Substitutions in a minibinder against a Hymenobacteraceae peptidyl-prolyl cis-trans isomerase

The target is a peptidyl-prolyl cis-trans isomerase from Hymenobacteraceae.

Target sequence: MQQLLKRSALWQLLLAFSFLLGLTSCGDEPDPYDPYANYDYEAQAKADDAMIQAYFKANNITDTVKTASGLYYKVLKPGTGAKPVAGQKVSVHYIGKLVQNEYVFDSSWKRVYPFEFQVGAGKVIKGWDEGLPLMQEGEKAILFIPSHLGYGPVGSYPSIPSGAPLMFEVDLLDIL

Starting binder sequence: QIFSLEPSKERLREEMRQLKEDNGIDDEEMFQRFMRKLEDAENPQEAVQVMGSYRTYVERELQQ

Structure prediction before any mutation:
Amino acid sequence: MQQLLKRSALWQLLLAFSFLLGLTSCGDEPDPYDPYANYDYEAQAKADDAMIQAYFKANNITDTVKTASGLYYKVLKPGTGAKPVAGQKVSVHYIGKLVQNEYVFDSSWKRVYPFEFQVGAGKVIKGWDEGLPLMQEGEKAILFIPSHLGYGPVGSYPSIPSGAPLMFEVDLLDIL
Amino acid sequence: QIFSLEPSKERLREEMRQLKEDNGIDDEEMFQRFMRKLEDAENPQEAVQVMGSYRTYVERELQQ
Repeated sequence: MQQLLKRSALWQLLLAFSFLLGLTSCGDEPDPYDPYANYDYEAQAKADDAMIQAYFKANNITDTVKTASGLYYKVLKPGTGAKPVAGQKVSVHYIGKLVQNEYVFDSSWKRVYPFEFQVGAGKVIKGWDEGLPLMQEGEKAILFIPSHLGYGPVGSYPSIPSGAPLMFEVDLLDIL
Repeated sequence: QIFSLEPSKERLREEMRQLKEDNGIDDEEMFQRFMRKLEDAENPQEAVQVMGSYRTYVERELQQ
């Protein structure tokens, strides 16, 4: 009798433990293929910021605004219109470059139409979703984007290496 | 546009297909799991992370 109770209690504990693990593990499972599971994001953010600051020094850039996320923003030509808010569609022209060597990886100026996107909706990299709301309609600005607001440790083959800070010259043409 | 979500997904879908074909990967079920994760990505950084993970999967398959 006592051996049967001990076996039953142990079996019930094993079932309860499995049930709790099943309920609590949803959405938290690690990606067994993530090559960057041990990536040092703090060290990379410091390196990114140092590279952006070195670019400022080399180019006599002294009047940038730094956000809490590490984004840098500089007005090149002021606008007179409203600032876009999350959910609004905007029309822009841009030139995107690597901070490290000024390699141009993308530009809307080589296309027939400006680029349109919905702000704050994840339709673009995080640095753009944060940066565009800082701008007025009609403004030209440059955004300096640390890699954690861009493509992080993965990069974007072939043009954007791992841990690459980006800079974008952006003309905010219209809030649509 | 390399920094925007839908063009990133379009480019990465083709890259994933090409990587599977170039390396003779036969596991269609696993390929479709990664493709669904790519389609479910909510921003460009998530999309490139899925592609990074697929590359690791392929590398491990080639070592077997």

All structures and outcomes described here are computed predictions, and none has been tested by experiment.

1. Consider I to F at position 2 and S to E at position 53. Binder I2 lies against target F105, D106, S156 and I160, while S53 hydrogen-bonds to target D31 and touches Y33. Predicted affinity is about unchanged, and the starting design remains the incumbent. F2 adds packing against target Y151, but E53 loses the hydrogen bond and places its negative charge near target D31 and D34. A gain and a penalty may cancel.

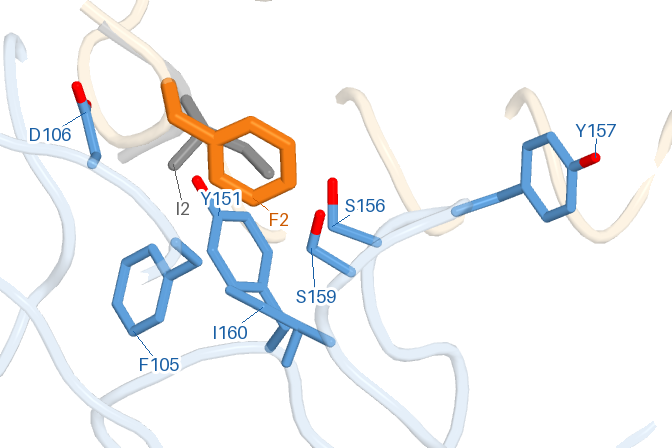
I to F at position 2, with the old side chain gray, the new one orange and target residues, including F105, Y151 and I160, blue. The close-ups each come from a single predicted structure, whose polar contacts are dashed; the text counts only contacts that most of the models share.

2. This candidate combines I to Y at position 2, E to Q at position 15 and E to D at position 42. Binder I2 sits beside target F105 and I160, E15 grazes target Y157, and E42 grazes target A121 and G122. Carrying these substitutions, the binder is predicted to attach more firmly, and it becomes the incumbent. Y2 hydrogen-bonds to the target backbone at S156, Y157 and S159, Q15 does so at Y157, and D42 stays peripheral. Bonding to this loop probably helps, although no substitution is isolated.

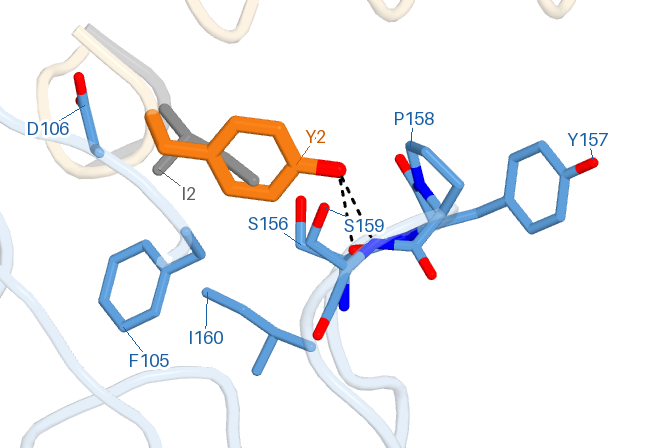
I to Y at position 2, beside target F105, D106 and S156 through I160.

3. Binder V48 rests against target Y151 and V154. When V to I at position 48 is introduced, the modelled complex is weaker. No reliable pose emerges, but the site may lack room for an extra methyl group.

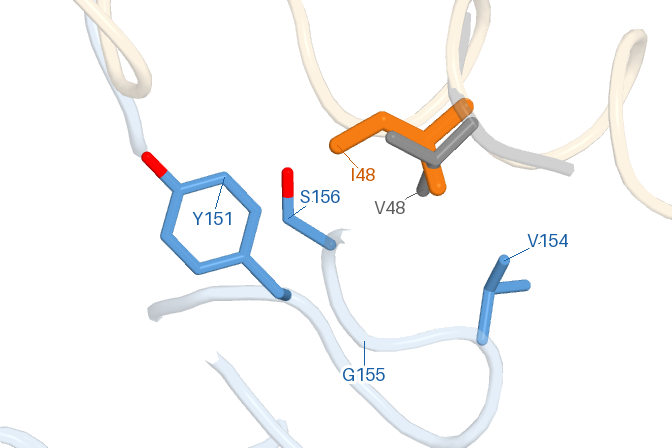
V to I at position 48, with target Y151, V154, G155 and S156.

4. The substitutions are Y to D at position 2 and Q to L at position 45. Binder Y2 engages target F105 and the S156 to I160 loop, while Q45 brushes target K126 and G150. This binder is expected to bind far less avidly than the incumbent. Its placement is uncertain, though trading a packed ring for a short acid near target D106 is a plausible cost.

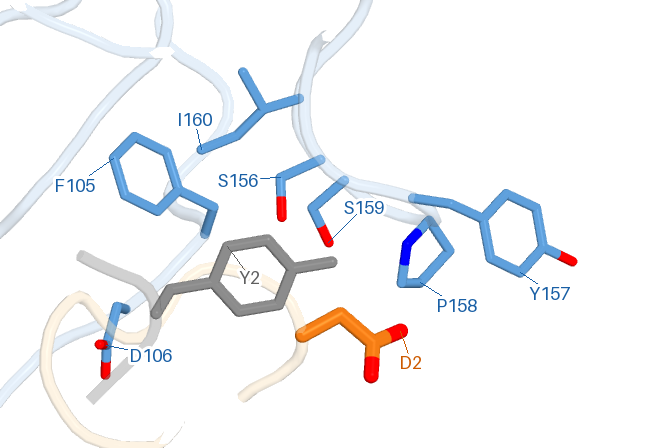
Y to D at position 2, overlaid on the earlier pose near target F105, D106 and I160.

5. Consider Q to F at position 1 and L to I at position 5. Binder Q1 touches target F115, and L5 meets target K123 through packing and a backbone hydrogen bond. Relative to the incumbent, predicted affinity is lowered. Without a dependable pose, the contacts offer no explanation.

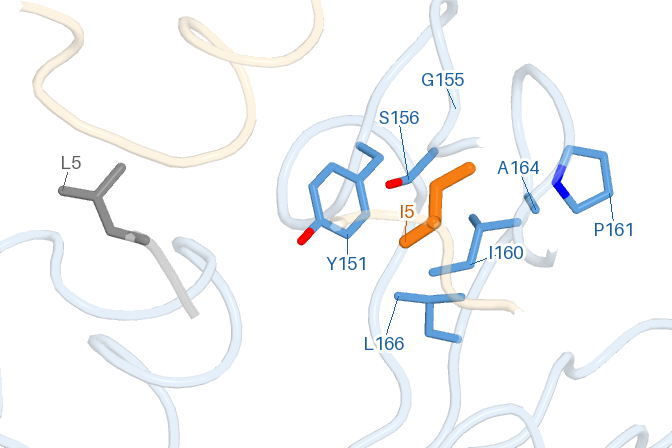
L to I at position 5, overlaid on the earlier pose with target Y151, S156 and I160.

6. The substitution is F to L at position 3, where the binder's ring occupies a pocket of target Y94, F115, V124, I125, W128 and F168. Carrying it, the binder is predicted to attach more firmly and becomes the incumbent. L3 reaches the same pocket residues and adds a hydrogen bond from its backbone to target D106. Binder R11 gains a bond to the target Y157 backbone, and Q1 moves from target F115 to R111. The smaller hydrophobic side chain may let the main chain seat better.

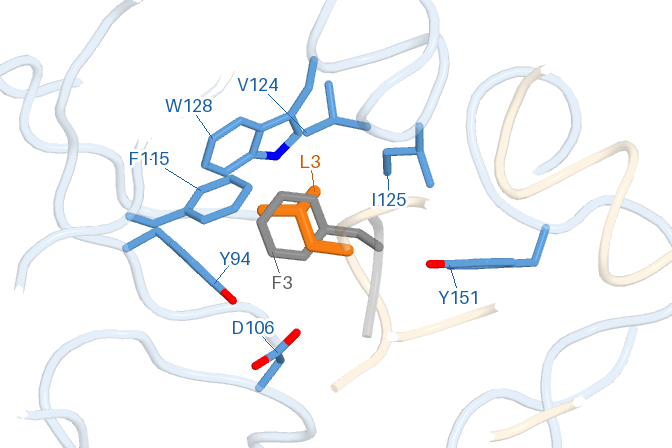
F to L at position 3, among target Y94, F115, V124, I125 and W128.

7. This candidate has Y to R at position 2, Q to R at position 15 and F to Y at position 34. Binder Y2 and Q15 hydrogen-bond to target S159 and Y157, respectively, and F34 touches target Y33. When these substitutions are introduced, the modelled complex is far weaker. The pose is unresolved. The arginines may disrupt bonding to the target loop, but the effects cannot be separated.

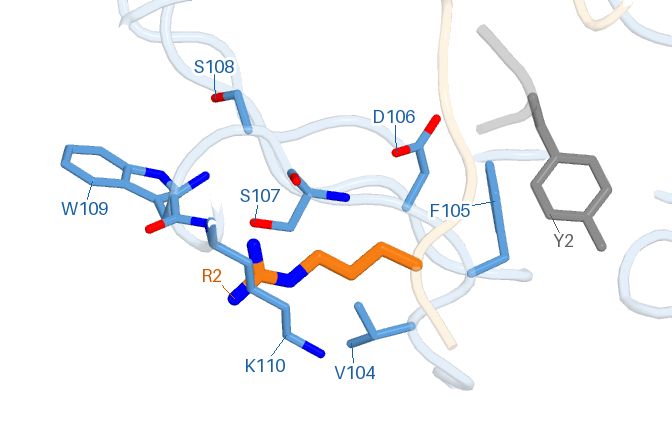
Y to R at position 2, overlaid on the earlier pose with target V104 through K110.

8. Binder R60 lies against target Y33 and hydrogen-bonds to the backbone of target P32. The binder with R to S at position 60 is expected to bind far less avidly than the incumbent. S60 only skims Y33, and binder Q1 leaves target R111. Serine is probably too short to supply either arginine's packing or its hydrogen bond.

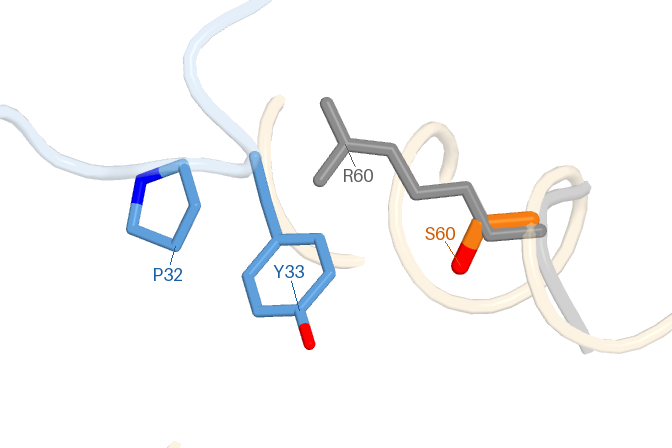
R to S at position 60, beside target P32 and Y33.

9. Consider Q to N at position 45 and Y to R at position 57. Binder Q45 lightly touches the target around K126, H148 and Y151, and Y57 packs against target Y33. Predicted affinity is greatly lowered. No trustworthy pose results, so lost aromatic packing at Y33 is only a possible cause.

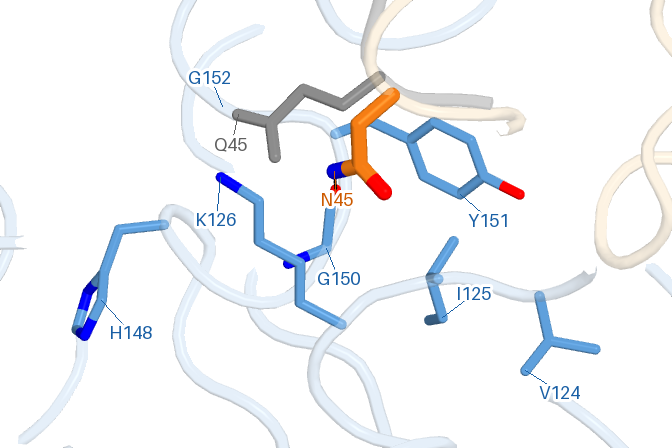
Q to N at position 45, near target K126, H148 and Y151.

10. The substitutions are L to P at position 3, M to A at position 30 and Q to D at position 45. Binder L3 fills the hydrophobic pocket, M30 grazes target Y33, and Q45 grazes the target near H148. Carrying them, the binder is predicted to attach much less firmly. The pose shifts: P3 retains only target Y94 and F115, A30 and D45 make no lasting contact, and binder positions 2 and 3 lose their backbone hydrogen bonds. Proline, which is rigid and lacks an amide hydrogen, is the likeliest cause.

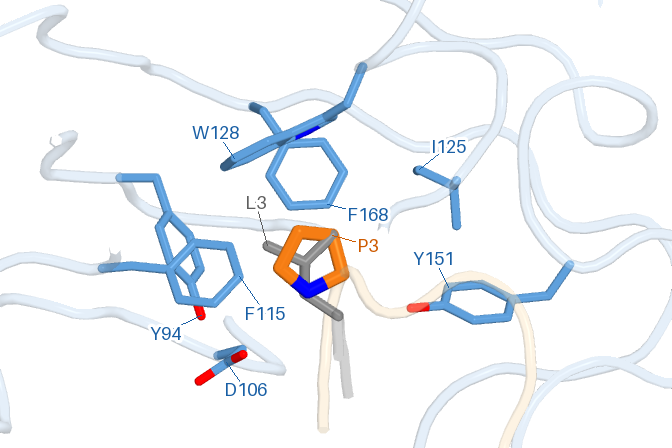
L to P at position 3, with target Y94, D106, F115 and W128.

11. Binder T56 touches target Y33 and hydrogen-bonds to its backbone. When T to L at position 56 is introduced, the modelled complex is far weaker. L56 contacts target Y33 and P35 but has no hydroxyl, and binder S53 bonds to the Y33 backbone instead. This rearrangement apparently cannot replace the small, polar threonine.

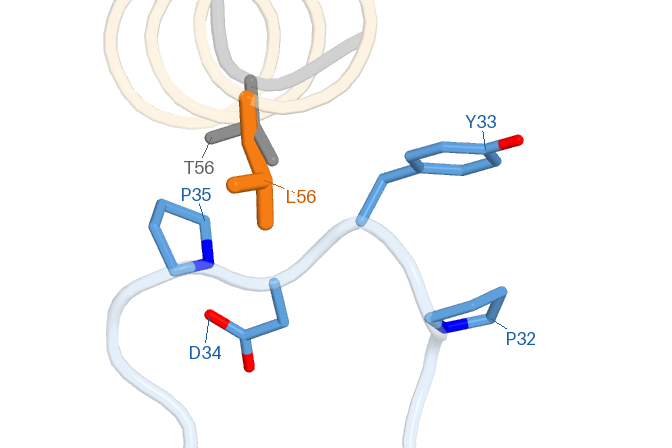
T to L at position 56, beside target P32 through P35.

12. This candidate has E to D at position 6 and P to G at position 7, in the binder's first helix, where neither original residue steadily touches the target. It is expected to bind far more avidly than the incumbent, which it replaces. D6 and G7 also stay off the interface. Binder Q1 gains a hydrogen bond to target Y94 and packing against F115, V48 reaches target S156, and P44 leaves target Y151. A more flexible backbone may let the N-terminal segment settle, though neither substitution is tested alone.

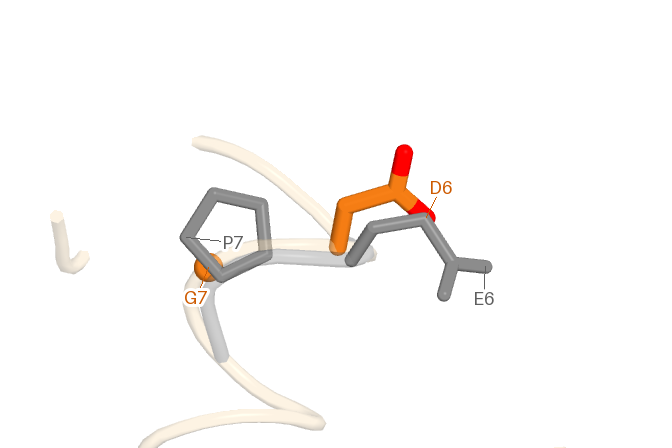
E to D at position 6 and P to G at position 7, with no target residue near enough to draw.

13. Consider L to F at position 3, which restores the starting residue. Binder L3 occupies the pocket, its backbone bonded to target D106, I125 and Y151. Relative to the incumbent, predicted affinity is greatly lowered. F3 touches the same pocket residues but keeps only the bond to I125, and binder Q1 loses target Y94 and R111. In agreement with candidate 6, the bulkier ring seems to compromise main-chain placement.

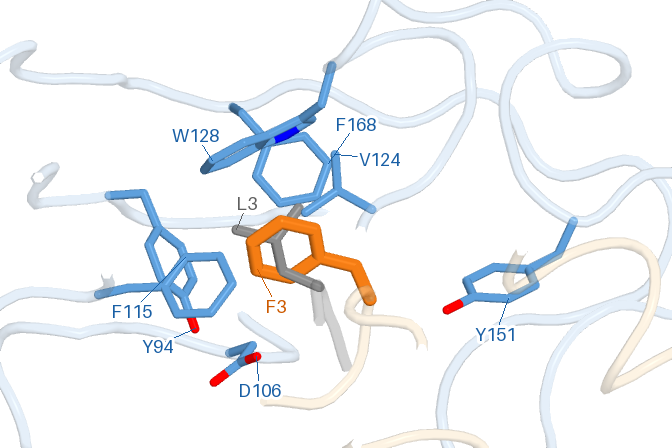
L to F at position 3, among target Y94, F115, W128 and F168.

14. The substitutions are Q to Y at position 45 and G to T at position 52. Binder Q45 skims the target near Y151, and G52 skims target Y33, P35 and V154. Carrying both, the binder is predicted to attach less firmly. Y45 packs along target Y151 to V154, and T52 against target P35 and Y36. Binder S8 gains a hydrogen bond to target Y151, but L3 loses its own, and Q49 loses its bond to target D34. The added bulk may displace more useful contacts.

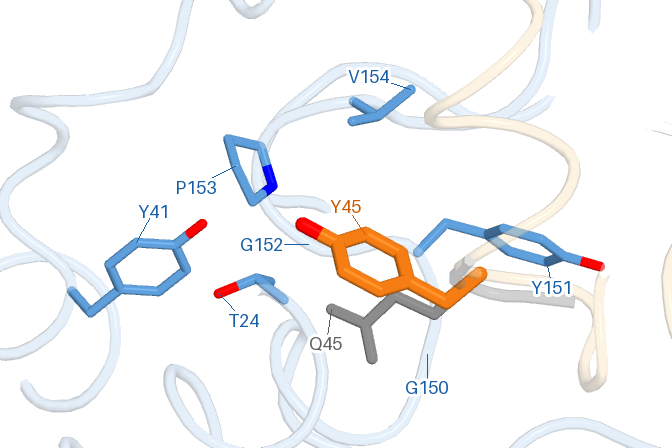
Q to Y at position 45, with target G150 through V154.

15. This candidate has P to L at position 44 and Q to T at position 45. Binder P44 rests on target V124 and I125, next to the loosely engaged Q45. When both are introduced, the modelled complex is weaker. L44 keeps that packing and adds a backbone bond to target G122, while T45 meets target K126. Binder L3, however, loses its backbone bond to target I125, which may outweigh the gains.

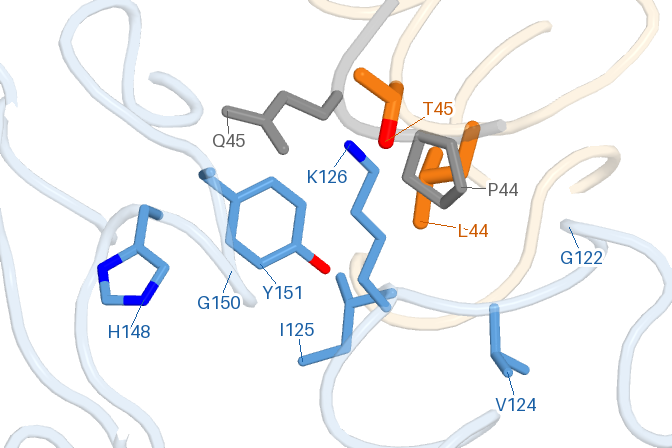
P to L at position 44 and Q to T at position 45, near target G122, V124, I125 and K126.

16. The substitutions are Y to N at position 2, L to I at position 5 and Q to M at position 45. Binder Y2 engages target F105 and the S159 loop, L5 pairs with target K123, and Q45 is peripheral. This binder is expected to bind less avidly than the incumbent. I5 preserves the K123 contacts and M45 packs against target H148 and Y151, but N2 retains only a backbone bond to Y151. Loss of the ring is the most plausible cost.

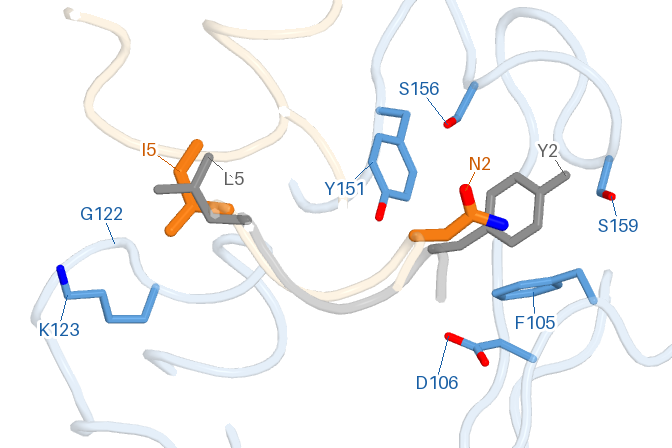
Y to N at position 2 and L to I at position 5, with target F105, K123 and Y151.

17. Consider Y to H at position 2, where the binder's tyrosine packs against target F105 and I160 and hydrogen-bonds to S159. Predicted affinity is lowered. H2 keeps much of the packing and bonds to target S156 but loses S159, and binder Q1 leaves target F115. Tyrosine's longer reach probably matters.

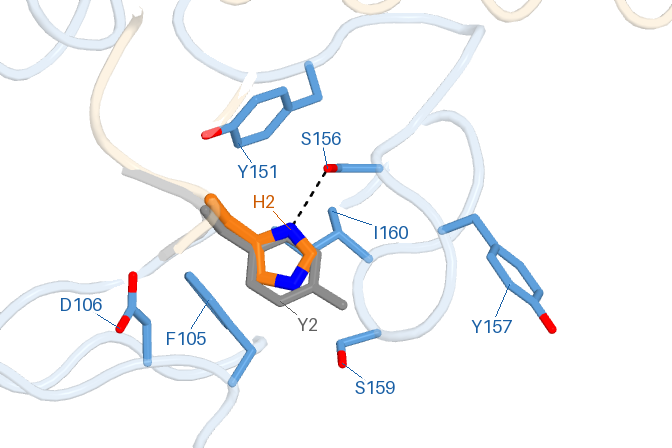
Y to H at position 2, beside target F105, S156, S159 and I160.

18. This candidate combines Y to G at position 2, P to E at position 44 and S to Q at position 53. Binder Y2 holds the target S159 loop, P44 touches target V124 and I125, and S53 bonds to target D31. Carrying these substitutions, the binder is predicted to attach much less firmly. It cannot be placed with confidence. Removing the ring and putting a charge against hydrophobic residues could both contribute.

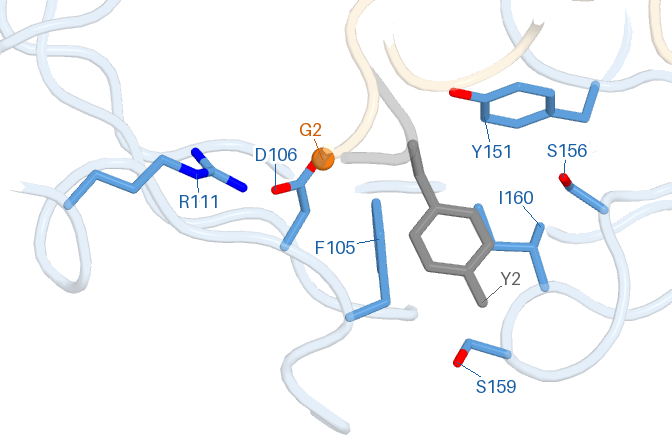
Y to G at position 2, overlaid on the earlier pose near target F105, D106 and S159.

The best design overall is candidate 12, predicted to bind far better than the start. It carries I to Y at position 2, F to L at position 3, E to D at position 6, P to G at position 7, E to Q at position 15 and E to D at position 42.

Final binder sequence: QYLSLDGSKERLREQMRQLKEDNGIDDEEMFQRFMRKLEDADNPQEAVQVMGSYRTYVERELQQ

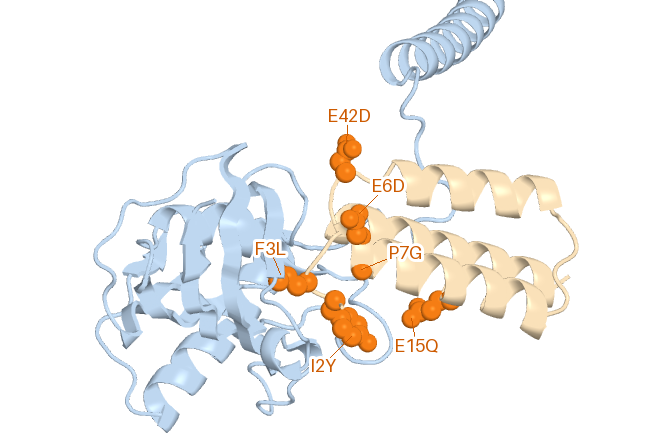
The final complex, with the target pale blue, the binder pale orange and side chains that differ from the start as orange spheres.

The predictions favor a binder whose N-terminal backbone hydrogen-bonds to target D106, K123, I125 and Y151. Leucine at position 3 suits the hydrophobic pocket better than phenylalanine, and tyrosine at position 2 combines ring packing with polar contact to the target loop around S159. Binder R11 and Q15 bond to the same loop, while D6 and G7 are favored as a pair, apparently indirectly. Compact nonpolar residues suit positions 44 and 48. At a second site, binder F34 and Y57 pack against target Y33, and Q49, S53, T56 and R60 hydrogen-bond along target D31 to D34. A small hydroxyl side chain at position 56 and a long donor at position 60 appear especially valuable.

The predictions disfavor candidates with small or charged residues at position 2, proline at position 3, or extra bulk at positions 44, 48 and 52, although most of this evidence comes from combined substitutions. New peripheral packing does not appear to compensate for disturbing the N-terminal backbone bonds.